# A nanobody on the helical face of a DUF6878 protein

The surface covered by this nanobody is a helical face that mixes acidic and aromatic side chains, bordered by a short strand and nearby loops. It belongs to a DUF6878 domain-containing protein from Roseobacteraceae.

Target sequence: MELLAQLRALGISEVAVDYEGYGDSGSVEDVTVQPAEVNLPEPLVTEVGDFAWSLAYHHHPGFENNEGGYGTLSWDITADSITLDHADRYVECSHSYVEGL

Starting nanobody: QVQLVESGGGLVQAGGSLRLACIASGRTDSIRATAWFRQAPGKEREFVAAIIKVGGFTYYGESVKGRFTISRDNAKNTVYLQMNRLKPEDTAVYFCAALVSFPIPPERPERYDFWGQGTQVTVSS

Computed backbone of the complex, before any changes:
């Protein structure tokens, strides 16, 4: 059964997935649904998380490397509309010089 | 517990095509990604292609992009690798691998939990 069809069958109208990557690894931090009282079965939690991560990776290949990145996938199940709010991390160096010591 | 059996290997002339199959059994519902790797004698194992269970996202090694296509038939618990325009450099043992843990990054062999025995592909000039 298609993931969208399964979510619709449970009466879910919205899904939000928070994810994070760093150090050549990643995780799904949180999966939430609307209406909030619907309990998402564990297999679907895993599938929703894998979908969100794979979509983020597809748009930002390698974002989990080094300093990594994070984001939120928001899925309007009713409209079948997805938004991805993604951030990449980076390192800056602050340089200073002292004389007359 | 996942078992993988590869088939479809053999001898083919350069420019020809082969279709490999990876048939999964056991706890196949736990598979989150399936991939093909290959290894030629004296060389390191090379990533060929991967398909993610959810969403069907596909990834390809640079040396096979545009020539190979990975696909999945869920009803048969089978992942296929269609190999077109084969070159002598494609000669290798091809291994199927399955991942039941977090499925990214898909090109790293150390991420894969279960492996098939391999099938030989030989491309003659």
């Amino acid at each position: 059964m298609e993931l969208l069809a399964q979510l619709r069958a449970l009466g879910i109208s919205e899904v939000a997935v928070d994810y994070e990557g760093y150090g050549d690894s990643g995780s799904v931090e949180d999966v939430t649904v609307q209406p909030a009282e619907v309990n998402l079965p564990e297999p679907l939690v895993t599938e929703v998380g894998d979908f969100a991560w794979s979509l983020a990776y597809h748009h930002h290949p390698g974002f989990e490397n080094n300093e990594g990145g994070y984001g939120t996938l928001s899925w309007d199940i009713t409209a079948d509309s997805i938004t991805l709010d993604h951030a990449d991390r980076y390192v800056e160096c602050s340089h200073s010089y002292v004389e007359g010591l | 517990q996942v078992q993988l059996v590869e088939s479809g290997g053999g001898l083919v002339q350069a420019g020809g095509s082969l279709r490999l199959a990876c048939i999964a059994s056991g706890r196949t519902d736990s598979i989150r990604a399936t991939a093909w790797f290959r290894q030629a004698p004296g060389k390191e194992r090379e990533f060929v292609a991967a398909i993610i269970k959810v969403g069907g996202f596909t990834y390809y090694g640079e040396s096979v992009k545009g020539r190979f296509t990975i696909s999945r038939d869920n009803a048969k618990n089978t992942v296929y690798l269609q190999m077109n325009r084969l070159k002598p450099e494609d000669t290798a043992v091809y291994f199927c691998a399955a991942l039941v843990s977090f499925p990214i990054p898909p090109e790293r062999p150390e991420r894969y939990d279960f492996w098939g025995q391999g099938t030989q592909v030989t491309v003659s000039s």

Numbering runs sequentially along each chain and follows no antibody scheme. All structures and binding outcomes here are computational estimates, and none has been measured.

At the outset, the binder's CDR1 supplies Arg32, which forms a salt bridge with target Asp50. In CDR2, Val54, Phe57 and Tyr59 lie along the target helix between Glu47 and His58. CDR3 covers target Trp53 and Tyr57 and reaches the strand at Gly26 to Val28 and the loop at Asp24.

Every mutation is in the binder. Each variant is compared with the baseline, the best design so far, and its mutations carry forward only if it becomes the new baseline.

## CDR3 at the target's loop and helix

With R111Y, the modelled interaction gets stronger. Binder Arg111 makes a hydrogen bond to the backbone of target Asp24, and tyrosine does the same, so that bond needs no positive charge. The new contacts lie elsewhere: binder Pro103 gains a backbone hydrogen bond to target Trp53, and binder Pro105 meets target Glu64. The stiffer aromatic side chain may help to position CDR3 as a whole. This variant becomes the baseline.

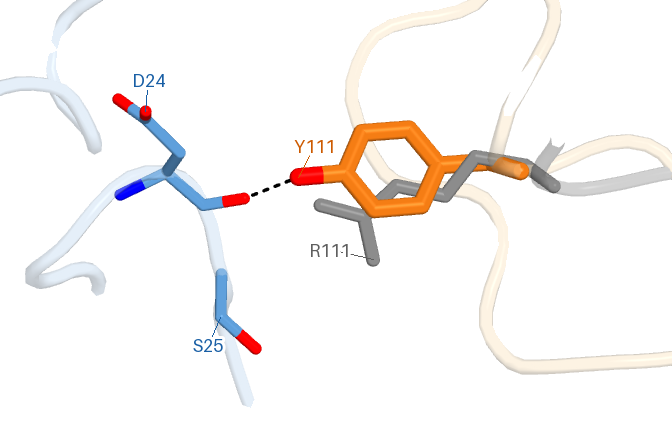
R111Y is shown near target Asp24 and Ser25, with the old side chain gray, the new one orange and the target's residues blue. Only one of the repeated predictions is pictured each time, with dashes for its possible hydrogen bonds; a bond that most other predictions lack is treated as absent in the text.

The P103H variant is predicted to bind more weakly. Binder Pro103 rests against target Asp50 and has its backbone bond to Trp53, whereas histidine finds no lasting partner. The neighboring binder Phe102 also leaves target Gly26, Ser27 and Val28. Proline restricts the backbone, and here it probably holds a bend that directs the next side chain toward the strand. Pro103 stays.

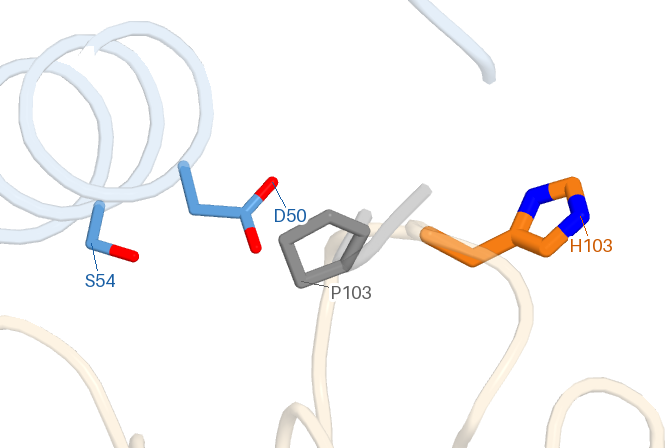
P103H is shown with target Asp50 and Ser54.

## CDR1 opposite target Asp50

R32N makes the modelled interaction much weaker. Binder Arg32 pairs its positive charge with target Asp50, while asparagine is shorter and neutral. Loss of the salt bridge is a likely cause, although the variant cannot be placed reliably on the target and its contacts are unknown. The baseline is unchanged.

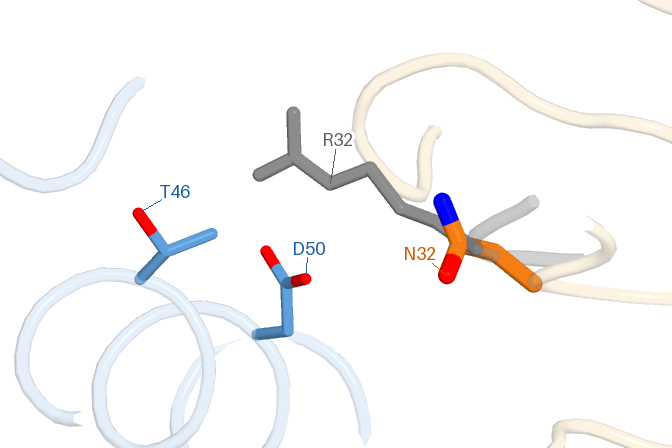
R32N is shown with target Thr46 and Asp50.

Phenylalanine at the same position, R32F, is predicted to bind far more weakly. Again no dependable arrangement of the complex emerges. The ring offers bulk but no charge to pair with target Asp50, which suggests that size alone cannot stand in for arginine. The binder keeps Arg32.

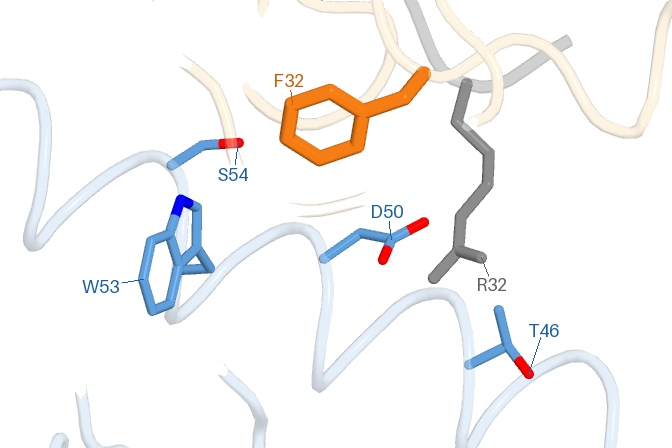
R32F is shown among target Thr46, Asp50, Trp53 and Ser54.

## CDR2 and CDR3 around the aromatic side chains

G55Q and P105M enter together, and the modelled interaction gets stronger. In CDR2, Gly55 only grazes target Phe51, while glutamine lies against that residue and hydrogen-bonds to its backbone. In CDR3, methionine keeps proline's contacts with target Tyr57 and Glu64 and extends to Ser25 and Trp53.

The surroundings adjust. Binder Tyr59 exchanges contact with target Tyr57 for a hydrogen bond to His58. Binder Pro103 now leans on target Trp53, losing its backbone bond there and ceding target Asp50 to binder Ile104. Both longer side chains plausibly fill open space, but their contributions cannot be separated. Both join the baseline.

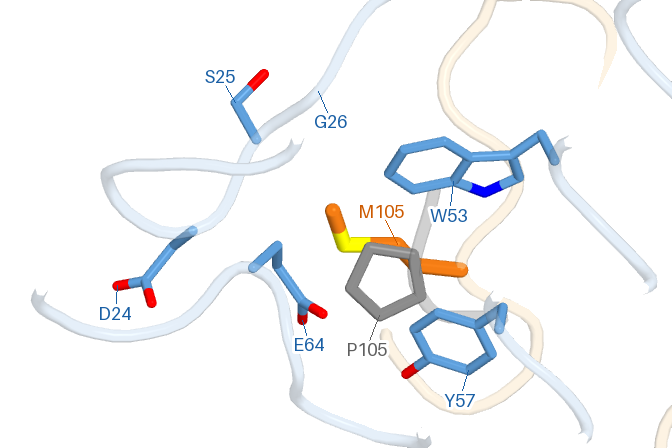
P105M is shown with target residues including Ser25, Trp53, Tyr57 and Glu64.

A variant combining F102V and I104L is predicted to bind much more weakly. Binder Phe102 spans target Gly26, Ser27, Val28 and Trp53, but valine merely brushes Asp50. Binder Leu104 retains isoleucine's packing and backbone bond with target Trp53, while moving from Asp50 toward Ser25 and Gly26. Binder Pro103 loses target Trp53, and binder Tyr59 slips from target His58 back to Tyr57. Removing a broad ring from the strand is a plausible cause, though the altered branching at position 104 may also matter. Neither mutation is kept.

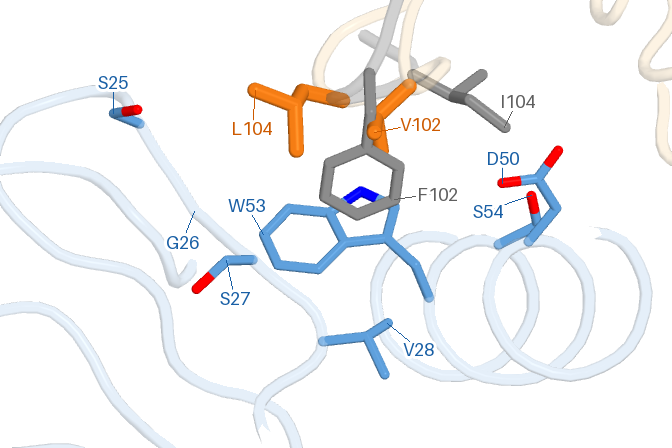
F102V and I104L are shown with target Ser25 to Val28, Asp50, Trp53 and Ser54.

Q55I strengthens the modelled interaction. Isoleucine gives up glutamine's hydrogen bond to the backbone of target Phe51, but it touches both Phe51 and Leu55. Nearby, binder Phe57 loses contact with target Ser54. A branched hydrocarbon appears to suit this nonpolar patch better than an amide, whose hydrogen bond must repay the cost of shedding water. Ile55 enters the baseline.

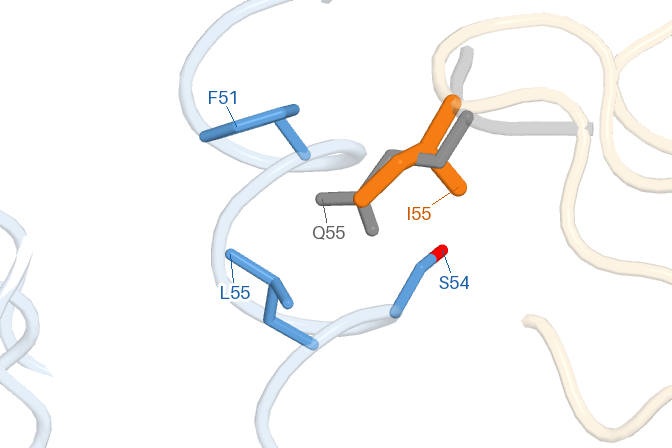
Q55I is shown with target Phe51, Ser54 and Leu55.

When I55G restores the starting residue, the modelled interaction gets weaker. Glycine loses target Leu55 and scarcely reaches Phe51. Binder Ile52 and Phe57 pick up contacts on the helix, but CDR3 sheds some with target Ser25, Asp50 and Trp53. This single mutation supports the value of the isoleucine side chain, which may also affect how the whole binder sits. Ile55 remains.

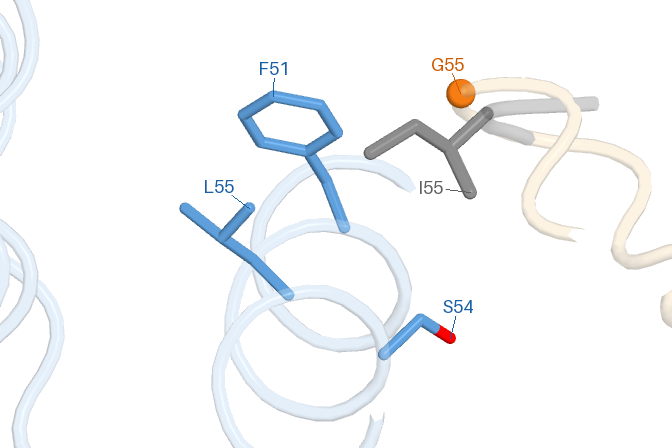
I55G is shown with target Phe51, Ser54 and Leu55.

The paired reversions M105P and Y111R give a variant predicted to bind far more weakly. Where binder Met105 covers target Ser25, Trp53, Tyr57 and Glu64, proline only skims the latter two. Binder Arg111 preserves the hydrogen bond to the backbone of target Asp24, but binder Ile104 loses target Asp50 and its backbone bond to Trp53. CDR3 seems to sit less snugly, though this pair does not reveal which mutation is responsible. The baseline stands.

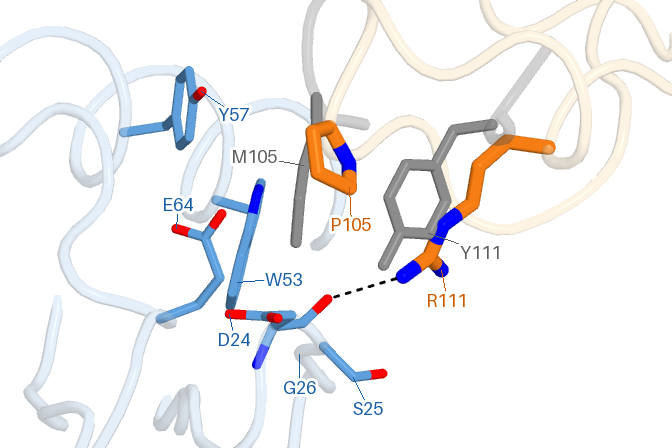
M105P and Y111R are shown with target residues including Asp24, Ser25, Trp53, Tyr57 and Glu64.

## Across the helix and the adjoining strand

R32F, now made on the current baseline, leaves the modelled interaction much weaker. Phenylalanine cannot form the salt bridge to target Asp50, and the binder's position again becomes uncertain. The gains in CDR2 and CDR3 apparently do not make binder Arg32 dispensable, and it is retained.

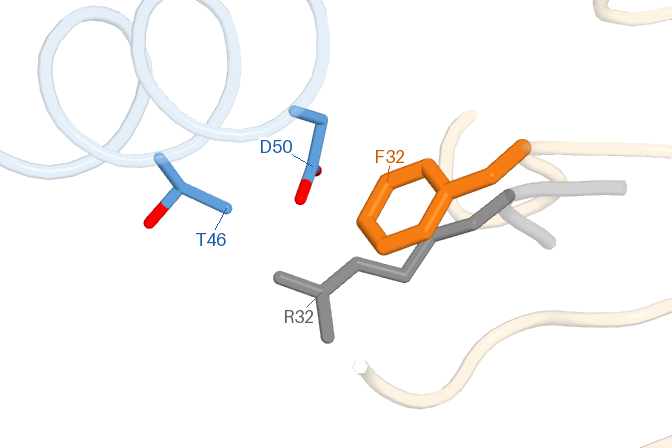
R32F is shown with target Thr46 and Asp50.

With F102K, the nanobody is predicted to bind more weakly. Lysine keeps none of the ring's contacts with target Gly26, Ser27, Val28 and Trp53, and it forms no stable pair with the nearby Asp50. Among other shifts, binder Pro103 loses target Trp53 and binder Glu107 loses target Tyr57. Even on an acidic target, this site seems to favor a flat nonpolar surface over a flexible positive charge. Phe102 stays.

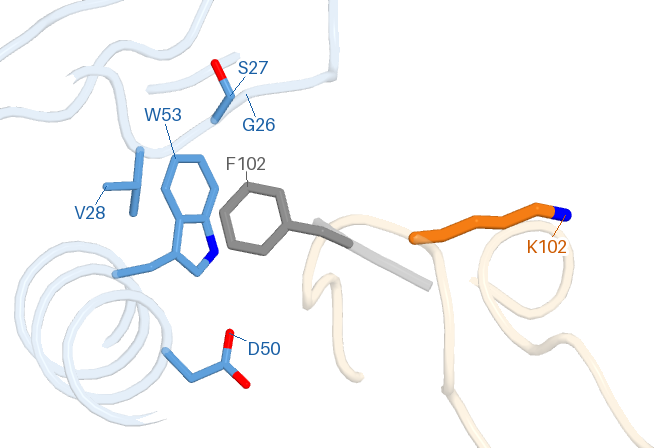
F102K is shown with target Gly26, Ser27, Val28, Asp50 and Trp53.

Introducing I55E with F57W weakens the modelled interaction. Glutamate still meets target Phe51 but no longer Leu55. Tryptophan keeps phenylalanine's contacts with target Leu55 and His58 and adds Ser54, while binder Val54 loses target Glu47. A carboxylate is probably a poor match for a nonpolar patch on an acidic helix, but the larger ring could contribute too. Both mutations are dropped.

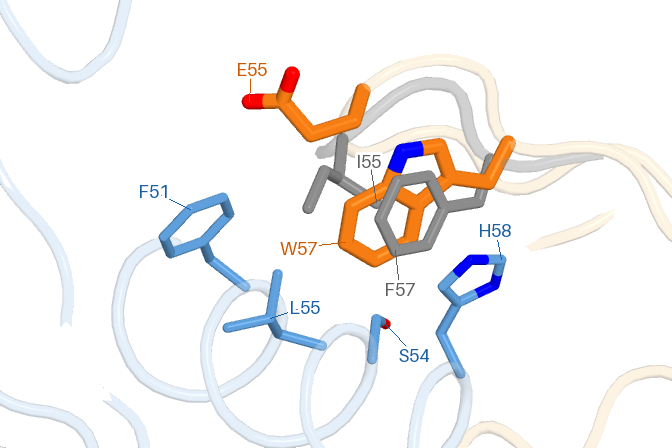
I55E and F57W are shown with target Phe51, Ser54, Leu55 and His58.

The variant carrying R32T and F102N is predicted to bind much more weakly. Threonine replaces the salt bridge to target Asp50 with a marginal contact, and asparagine holds neither the target strand nor Trp53. New contacts elsewhere, such as binder Ile55 with target Ser54, do not compensate. Each loss agrees with earlier variants at these positions, although their shares here are unknown. The baseline is unchanged.

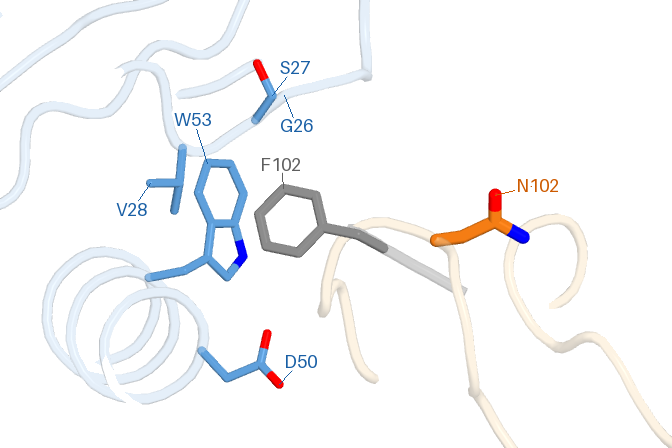
F102N is shown with target Gly26, Ser27, Val28, Asp50 and Trp53.

## Around target Tyr57 and the flanking loops

After Y59I, the modelled interaction gets much weaker. In the baseline, binder Tyr59 sits only lightly against target Ser54, Tyr57 and His58, yet with isoleucine the complex has no reliable geometry. Such faint contacts do not explain so large an effect. The ring may support the shape of CDR2, or a β-branched residue may fit poorly here. Tyr59 is kept.

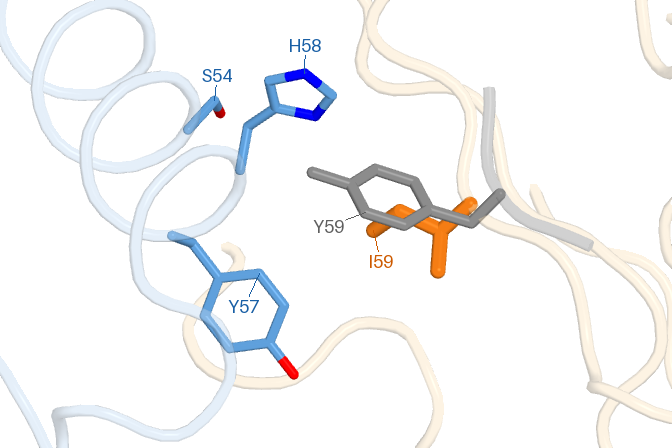
Y59I is shown with target Ser54, Tyr57 and His58.

Y111R on its own is predicted to make the nanobody bind far more weakly. Tyrosine's hydrogen bond to the backbone of target Asp24 disappears, and this time arginine has no persistent contact. Binder Pro103 shifts from target Trp53 to Asp50, and binder Ile104 loses target Asp50 and its backbone bond to Trp53.

The same shifts accompany the double reversion, so Y111R could account for much of that result. Since arginine fares worse whether or not it bonds to target Asp24, tyrosine's advantage probably lies in how it seats CDR3. The baseline keeps Tyr111.

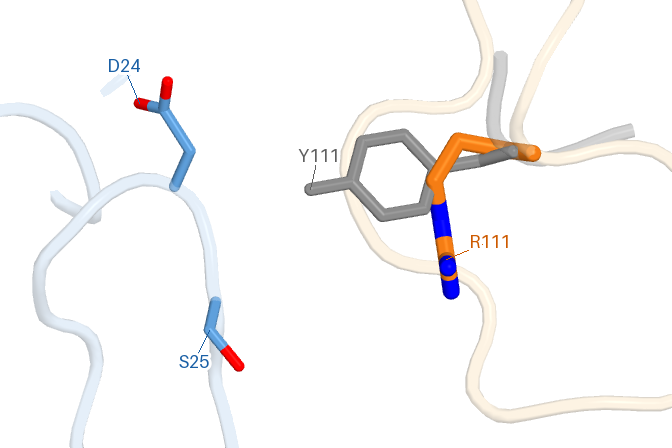
Y111R is shown with target Asp24 and Ser25.

The M105I variant is predicted to bind more tightly. Isoleucine stays against target Tyr57 and Glu64 but lacks methionine's reach to Ser25 and Trp53, and binder Arg108 loses a salt bridge with target Glu64. The contacts therefore do not explain the gain. One possibility is that isoleucine, with fewer rotatable bonds, gives up less freedom on binding. This variant becomes the baseline.

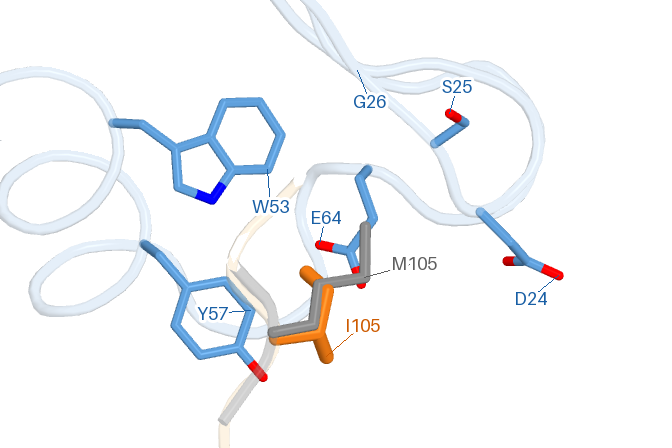
M105I is shown with target residues including Ser25, Trp53, Tyr57 and Glu64.

I52Y makes the modelled interaction much weaker. Binder Ile52 hardly reaches target Ser54, whereas tyrosine presses against it. Binder Ile55 also gains that serine, but binder Val54 loses target Asp50. The larger ring may crowd CDR2 and shift it on the helix, so an added contact need not mean a better fit. Ile52 is retained.

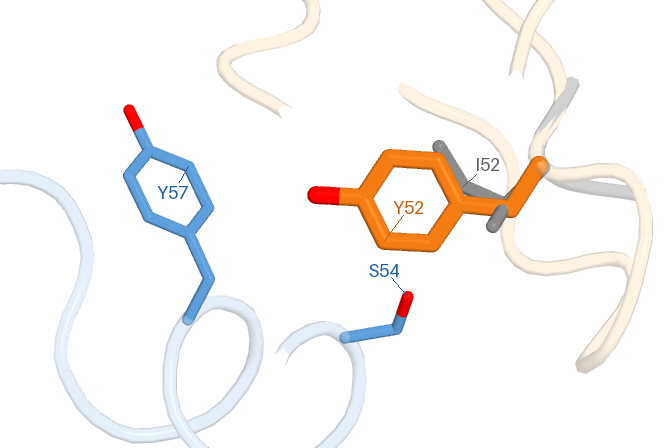
I52Y is shown with target Ser54 and Tyr57.

## The interface as a whole

The best design is the baseline reached with M105I. It differs from the start by G55I, P105I and R111Y, has a confidently modelled interface, and is predicted to bind much more tightly than the starting nanobody.

Final nanobody: QVQLVESGGGLVQAGGSLRLACIASGRTDSIRATAWFRQAPGKEREFVAAIIKVIGFTYYGESVKGRFTISRDNAKNTVYLQMNRLKPEDTAVYFCAALVSFPIIPERPEYYDFWGQGTQVTVSS

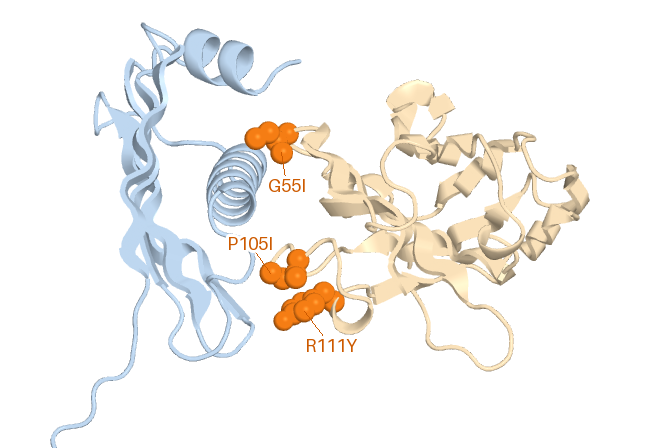
The final complex is shown with the target pale blue, the binder pale orange and the side chains that differ from the start as orange spheres.

The predictions favor a binder that combines a well-placed charge pair with broad nonpolar contact. In CDR1, that means arginine at position 32, opposite target Asp50. In CDR2, it means a branched hydrophobic residue at 55 against target Phe51 and Leu55, flanked by binder Val54 and Phe57. Tyrosine is preferred at 59, where in the final model it meets target Tyr57 and hydrogen-bonds to His58.

In CDR3, the predictions favor phenylalanine at 102 across the target strand and Trp53, followed by proline at 103, with binder Ile104 lying against target Asp50 and Trp53. They also favor isoleucine at 105 beside target Tyr57 and Glu64, and tyrosine at 111 by the backbone of target Asp24.

They disfavor removing the charge at binder position 32, replacing the rings at 59, 102, 103 or 111, leaving 55 without a side chain, or putting a bulky aromatic residue at 52. An acidic residue at 55 also looks unpromising, although that evidence comes only from a paired mutation.